# Side-chain chemistry of a minibinder against a bacterial DinB-like protein

The site on this bacterial DinB-like domain-containing protein posed a mixed chemical problem. Its helices displayed aromatic and aliphatic side chains among charged ones, so a partner had to cover nonpolar surface while accommodating groups that are costly to remove from water. All structures and binding effects described here were computed, not measured.

Target sequence: MVSEEQEFLLKALREAGDQLLEGLAELGEPDLRRRPCPDEWSLKEVIGHLRDAQALALEQVLAILDGRPLPHRDLDPLPEERAYREQDSGALLAEMARQRRRLMHLLWSLTDDEWRQAGRHPVRGEVSVVQLVRELAQHDLEHLWQVRRIKSSASEPQDGIV

Starting 90-residue minibinder: MSFIDELSEEFKELIEKISKGDYEAFFSKEAISILAEYVKDLDEEDYEFLSSLAEDPEKLEELKEENKDSLKEKLFDIYTRILLHIFMRR

This is the structural model for those sequences.
Amino acid sequence: MVSEEQEFLLKALREAGDQLLEGLAELGEPDLRRRPCPDEWSLKEVIGHLRDAQALALEQVLAILDGRPLPHRDLDPLPEERAYREQDSGALLAEMARQRRRLMHLLWSLTDDEWRQAGRHPVRGEVSVVQLVRELAQHDLEHLWQVRRIKSSASEPQDGIV
Amino acid sequence: MSFIDELSEEFKELIEKISKGDYEAFFSKEAISILAEYVKDLDEEDYEFLSSLAEDPEKLEELKEENKDSLKEKLFDIYTRILLHIFMRR
């Protein structure tokens, strides 16, 4: 049996993930490719980043469960280095959704004891599964706001009729 | 973005600063008071902790000097839990 906090976090992740996917999946290539500013990610780059963050979180949870040190990678340079903006948007969305499903499937299977397990992070020291999940949920909220902001900026004056 | 509309203008300003990496924004009496207001119904221990800091600026400075990174992590955790709770309120 898992705690009320663990159930809350699972529901928050599912809801944030659903809103991210729904908000992104309705958009076409021009909207996904557009950068709001020259130095800001397009939504396509955000999609690839979310895929990477979910995959890393899954690897970190698995490492804790296996008694291995947590993997640590800097994800921020990857959208530019790997040119996510130039990749197929349907494939990126499918990969993001698949990584979310893999992560949620694992987390939903965890016992209360497994949620409390911790492992060694090379920079942060001891980190537990519950801490990782809480942080991932917050990360999702930050990108959900980013997605909504970028979508809102793209829809302005195109709907004007006068 | 309806859950953001439920937040005070002061809390929205804090969110904007934190989203840009300006974590120094946590260490003001105003920010701590905002967090205390929103955590009040979520966690009594966190509320008492934040209220004590809001009422005692010397204590806040002592904690900052003792271990600023630890204090930042605690404040960020409280901030995170508040936002997740508000997001899930329906």

Each trial mutated the current lead, meaning the best binder so far, which was initially the starting design.

## Trial 1. Leucine in place of Glu16

With leucine in place of Glu16, predicted affinity fell sharply. The glutamate, in binder helix 1, had made no consistent contact with the target, and the variant could not be placed reliably. The contacts did not explain the loss.

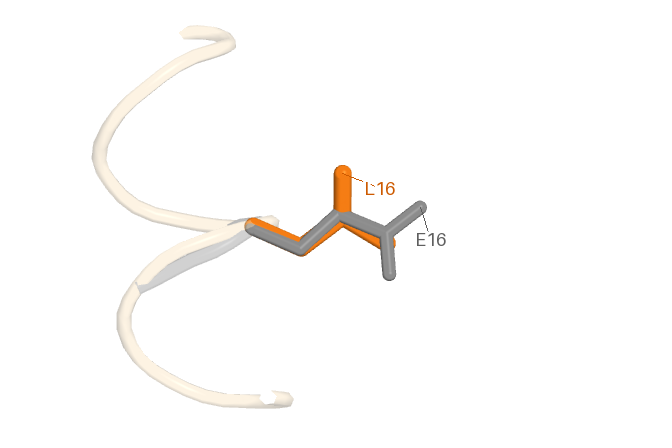
Leucine (orange) in place of Glu16 (gray), overlaid on the earlier pose, with no target residue (blue in other close-ups) near enough to draw. Throughout, dashed lines are the polar contacts of just the one model drawn; a bond that most other predictions lack is treated as absent in the text.

## Trial 2. Mutations at Met1, Asp77 and Leu84

Arginine in place of Met1, glutamate in place of Asp77 and alanine in place of Leu84 were predicted to leave the binder attached far less tightly. Met1 had only grazed target Arg148. In binder helix 6, Asp77 had formed a salt bridge with target Arg134, and Leu84 had rested against target Phe8, Ala137 and Leu141. No dependable binding arrangement emerged. Shortening the leucine plausibly removed hydrophobic packing, but the three effects could not be separated.

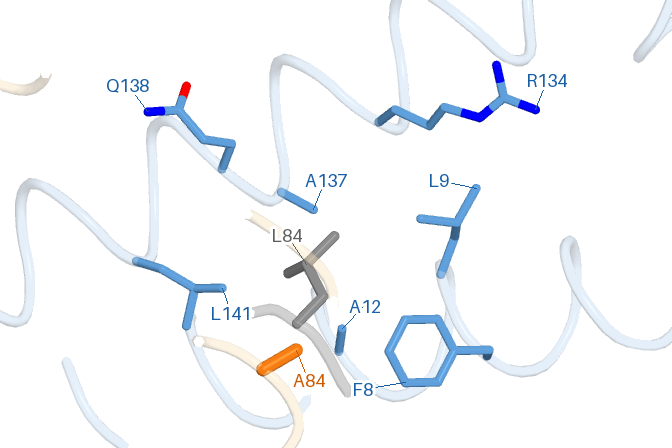
Alanine in place of Leu84, with target residues including Phe8, Ala137 and Leu141.

## Trial 3. Glutamine in place of Met88

The binder received glutamine in place of Met88, and its modelled grip loosened greatly. The methionine, in helix 6, had lain against target Phe8, Lys11 and Ala12, whereas the variant's position was uncertain. Glutamine is similar in length, so its polar amide was probably the poor match for this largely nonpolar patch.

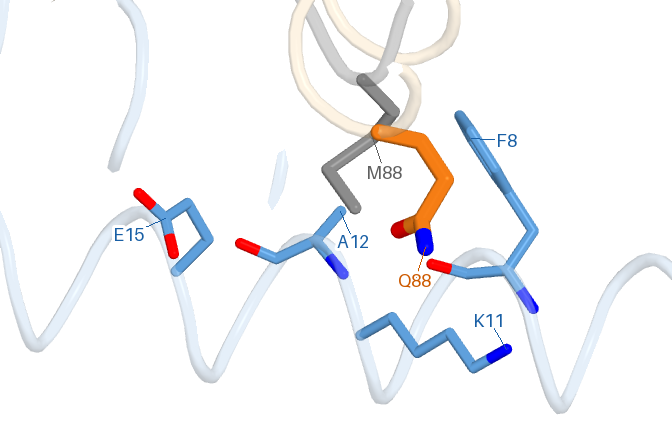
Glutamine in place of Met88, with target Phe8, Lys11, Ala12 and Glu15.

## Trial 4. Glutamate in place of Met88

Following introduction of glutamate in place of Met88, computed binding was greatly reduced, and no well-defined complex was obtained. Any attraction to target Lys11 apparently could not repay the cost of exchanging methionine's packing for a carboxylate beside target Phe8 and Ala12.

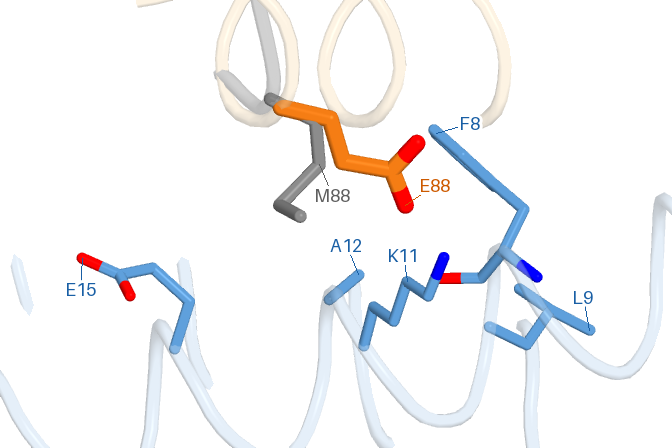
Glutamate in place of Met88, overlaid on the earlier pose near target Phe8, Lys11, Ala12 and Glu15.

## Trial 5. Mutations at Phe3, Thr80 and Met88

Leucine in place of Phe3, aspartate in place of Thr80 and phenylalanine in place of Met88 were predicted to strongly disfavor complex formation. Phe3, in the binder's opening loop, had brushed target Arg148, while Thr80 in helix 6 had leaned on target Arg134 and Gln138. The variant had no trustworthy pose. A rigid ring might have fitted less well than flexible methionine, although either accompanying mutation could have been responsible.

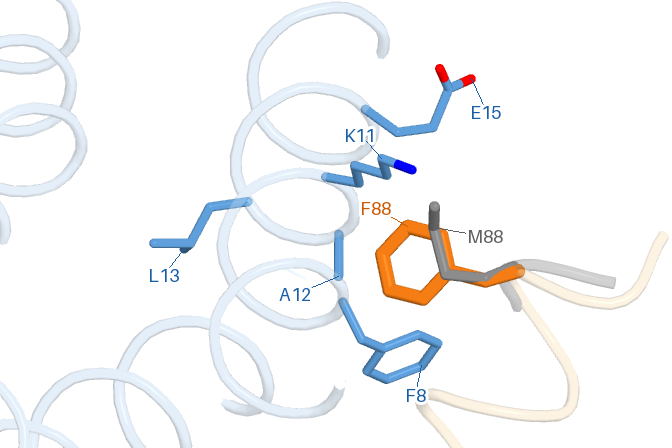
Phenylalanine in place of Met88, overlaid on the earlier pose near target Phe8, Lys11 and Ala12.

## Trial 6. Threonine in place of Met1

The predicted effect of threonine in place of Met1 was roughly neutral. A glancing contact with target Arg148 disappeared, suggesting that this terminal side chain had contributed little. The mutation was not retained.

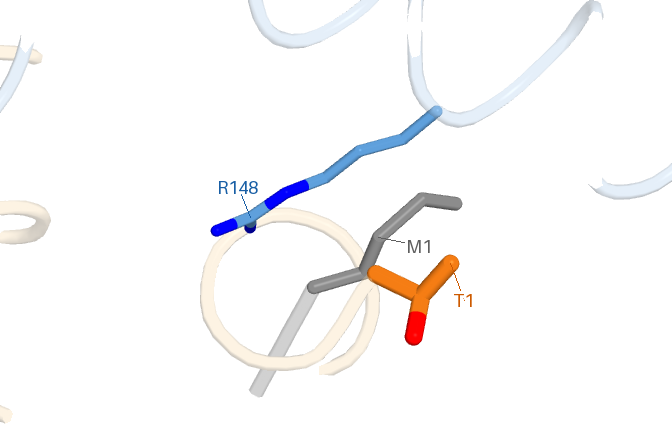
Threonine in place of Met1, with target Arg148.

## Trial 7. Alanine in place of Arg90

With alanine in place of Arg90, computed affinity held about steady. The binder's last residue lost its packing and salt bridge with target Glu15, while binder His85 gained contact with target Phe8. That gain may have compensated, or an ion pair at a chain end may have been worth little. The current lead kept its arginine.

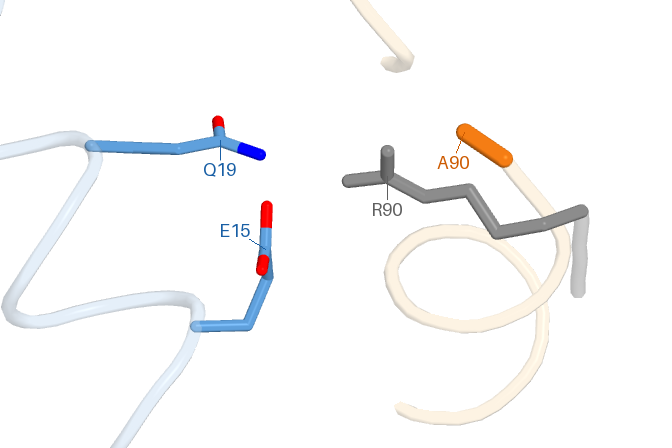
Alanine in place of Arg90, with target Glu15 and Gln19.

## Trial 8. Glutamate in place of Leu84

Glutamate in place of Leu84 was predicted to leave the binder much more weakly bound. Where leucine had covered target Phe8, Ala137 and Leu141, no interface could be assigned with confidence. The likely cause was the expense of burying a charge among hydrophobic groups.

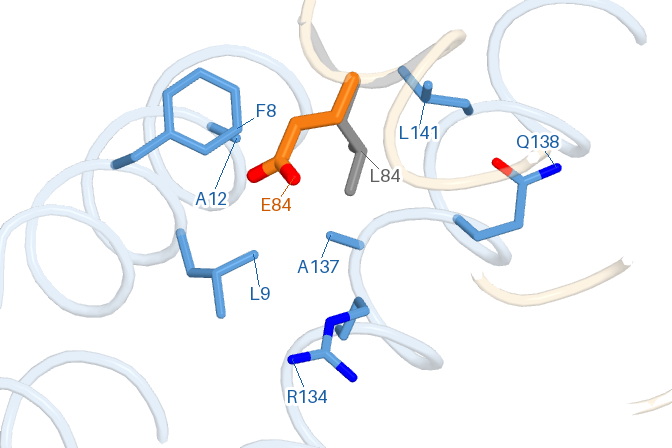
Glutamate in place of Leu84, overlaid on the earlier pose near target Phe8, Arg134, Ala137 and Leu141.

## Trial 9. Aspartate in place of Arg81

The binder received aspartate in place of Arg81, and its modelled grip tightened. The arginine, in helix 6, had pressed against target Arg134, bringing like charges together. Aspartate formed a salt bridge instead, presumably turning repulsion into attraction. Elsewhere, binder Ile4 met target Arg148, binder Glu16 hydrogen-bonded to target Trp145, and binder Asp77 gained a backbone hydrogen bond with target Arg134. This variant became the current lead.

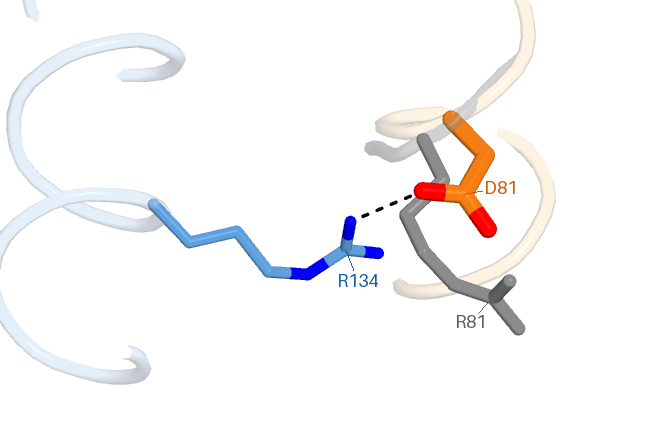
Aspartate in place of Arg81, with target Arg134.

## Trial 10. Mutations at Glu16, Thr80 and Leu84

Following introduction of glutamine in place of Glu16, isoleucine in place of Thr80 and glutamate in place of Leu84, predicted binding was greatly reduced. Glu16 had bonded to target Trp145 and Thr80 had contacted target Arg134 and Gln138, but the variant could not be positioned reliably. Glutamate at binder position 84, already damaging alone, was the likeliest cause.

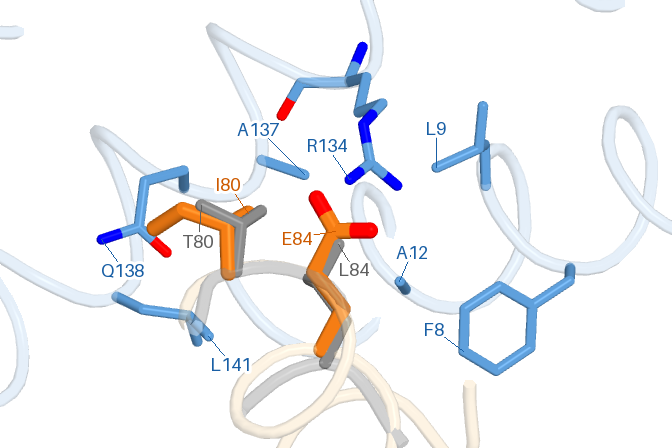
Glutamate in place of Leu84 and isoleucine in place of Thr80, overlaid on the earlier pose near target Phe8, Arg134, Gln138 and Leu141.

## Trial 11. Glycine in place of Thr80

Glycine in place of Thr80 was predicted to disfavor complex formation. Threonine's packing against target Arg134 and Gln138 dwindled to a light touch on the latter. Binder Leu84 picked up contact with target Gln138, but binder Asp77 lost its salt bridge and backbone hydrogen bond with target Arg134, and binder Glu16 lost its bond to target Trp145. Removing the side chain apparently unsettled these polar contacts, and the current lead stood.

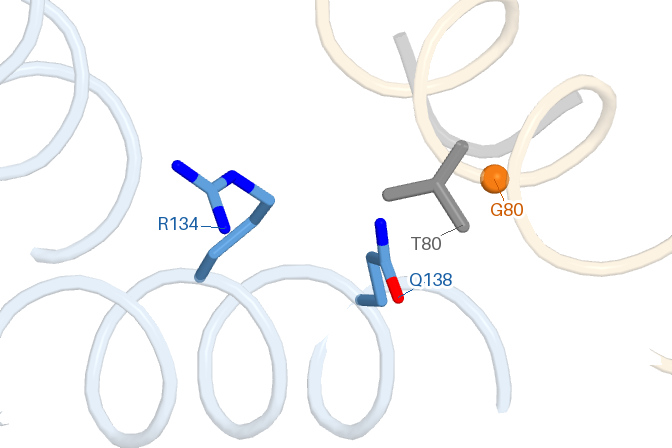
Glycine in place of Thr80, with target Arg134 and Gln138.

## Trial 12. Mutations at Glu16, Phe76 and Thr80

The combined effect of leucine in place of Glu16, tyrosine in place of Phe76 and glycine in place of Thr80 on predicted binding was strongly positive. Position 16 traded its hydrogen bond with target Trp145 for packing against target Arg149. In helix 6, Tyr76 skimmed target Gln138, as phenylalanine had, and also target Glu142, while Gly80 again only grazed target Gln138.

Binder Ser2 gained a hydrogen bond to target Arg148, binder Lys12 a backbone hydrogen bond to target Trp145, and binder Ile15 contact with target Glu142. Binder Asp81 lost its salt bridge.

The leucine and glycine had each been unfavorable alone, and the tyrosine was never tested singly. Together they may have let the binder settle differently. All three were carried forward.

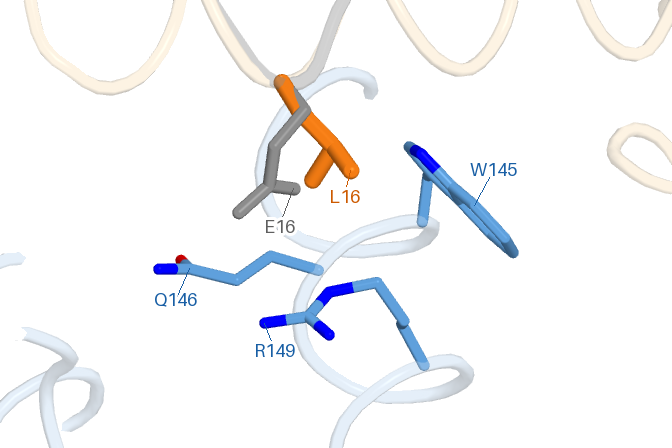
Leucine in place of Glu16, with the previous binder overlaid on the new pose beside target Trp145, Gln146 and Arg149.

## Trial 13. Isoleucine in place of Leu83

With isoleucine in place of Leu83, computed affinity fell steeply. The leucine, in helix 6, had lightly touched target Gln138, Leu141 and Glu142. Isoleucine sat more firmly against target Leu141, yet binder Asp5 lost a salt bridge with target Arg148. Branching nearer the backbone may have disturbed the helix or its seating.

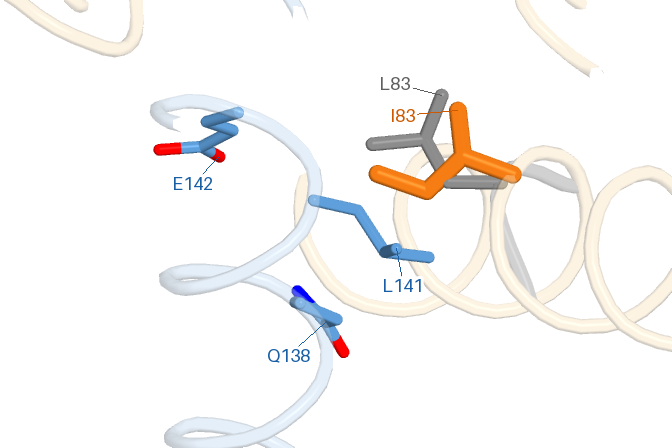
Isoleucine in place of Leu83, with target Gln138, Leu141 and Glu142.

## Trial 14. Arginine in place of Lys12

Arginine in place of Lys12 was predicted to leave the binder far less tightly bound. At this helix 1 position, both residues lay against target Trp145 and made a backbone hydrogen bond to it, so the contacts offered no explanation.

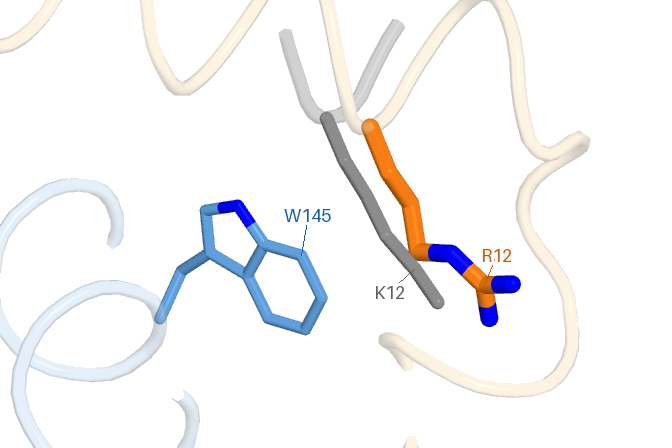
Arginine in place of Lys12, with target Trp145.

## Trial 15. Glutamine in place of Glu73

The binder received glutamine in place of Glu73, and its modelled grip tightened. The glutamate, in helix 6, had scarcely reached target Arg124, whereas glutamine hydrogen-bonded to target Glu135. A neutral hydrogen-bond donor probably suited this acidic neighbor better than a carboxylate did. Binder Phe3 and Leu83 also gained packing against target Leu144 and Leu141, respectively. The mutation was kept.

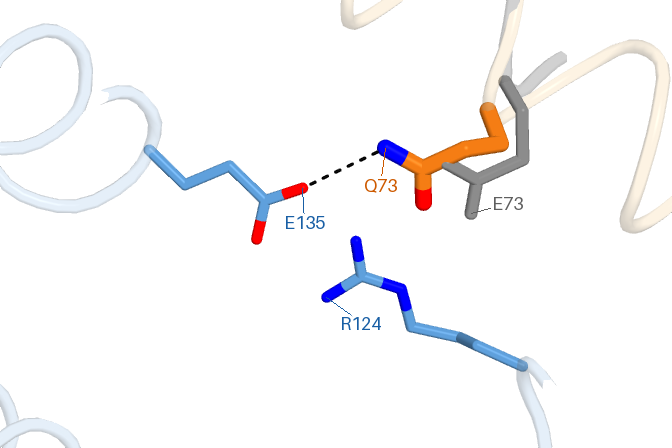
Glutamine in place of Glu73, with target Arg124 and Glu135.

## The final design and the target's preferences

The best design overall came from trial 15. It carried Leu16, Gln73, Tyr76, Gly80 and Asp81, and was predicted to bind far better than the starting design.

Final sequence: MSFIDELSEEFKELILKISKGDYEAFFSKEAISILAEYVKDLDEEDYEFLSSLAEDPEKLEELKEENKDSLKQKLYDIYGDILLHIFMRR

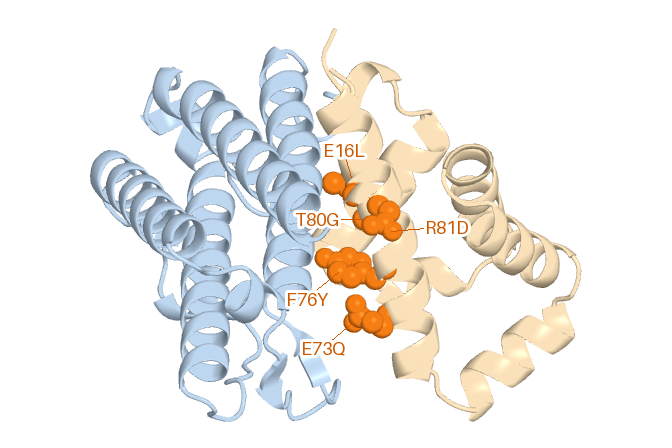
The final complex, with the target pale blue, the binder pale orange and side chains that differ from the start as orange spheres.

The predictions favored a hydrophobic face on binder helix 6, with Leu84 and Met88 around target Phe8, and Leu83 and the untested Phe87 against target Leu141. A second patch gathered binder Ile4, Lys12 and Ile15 around target Trp145.

Among polar positions, they favored a neutral donor at binder position 73, facing target Glu135, and aspartate over arginine at 81, although its salt bridge with target Arg134 did not persist. Binder Leu16, Tyr76 and Gly80 were supported only as a set, with the leucine finally resting on target Gln146 and Arg149 and the tyrosine hydrogen-bonding to target Glu142.

Binder positions 1 and 90 tolerated the smaller residues tried. The predictions argued against negative charge at 84, polar side chains at 88, positive charge beside target Arg134, and even the conservative choices of isoleucine at 83 and arginine at 12.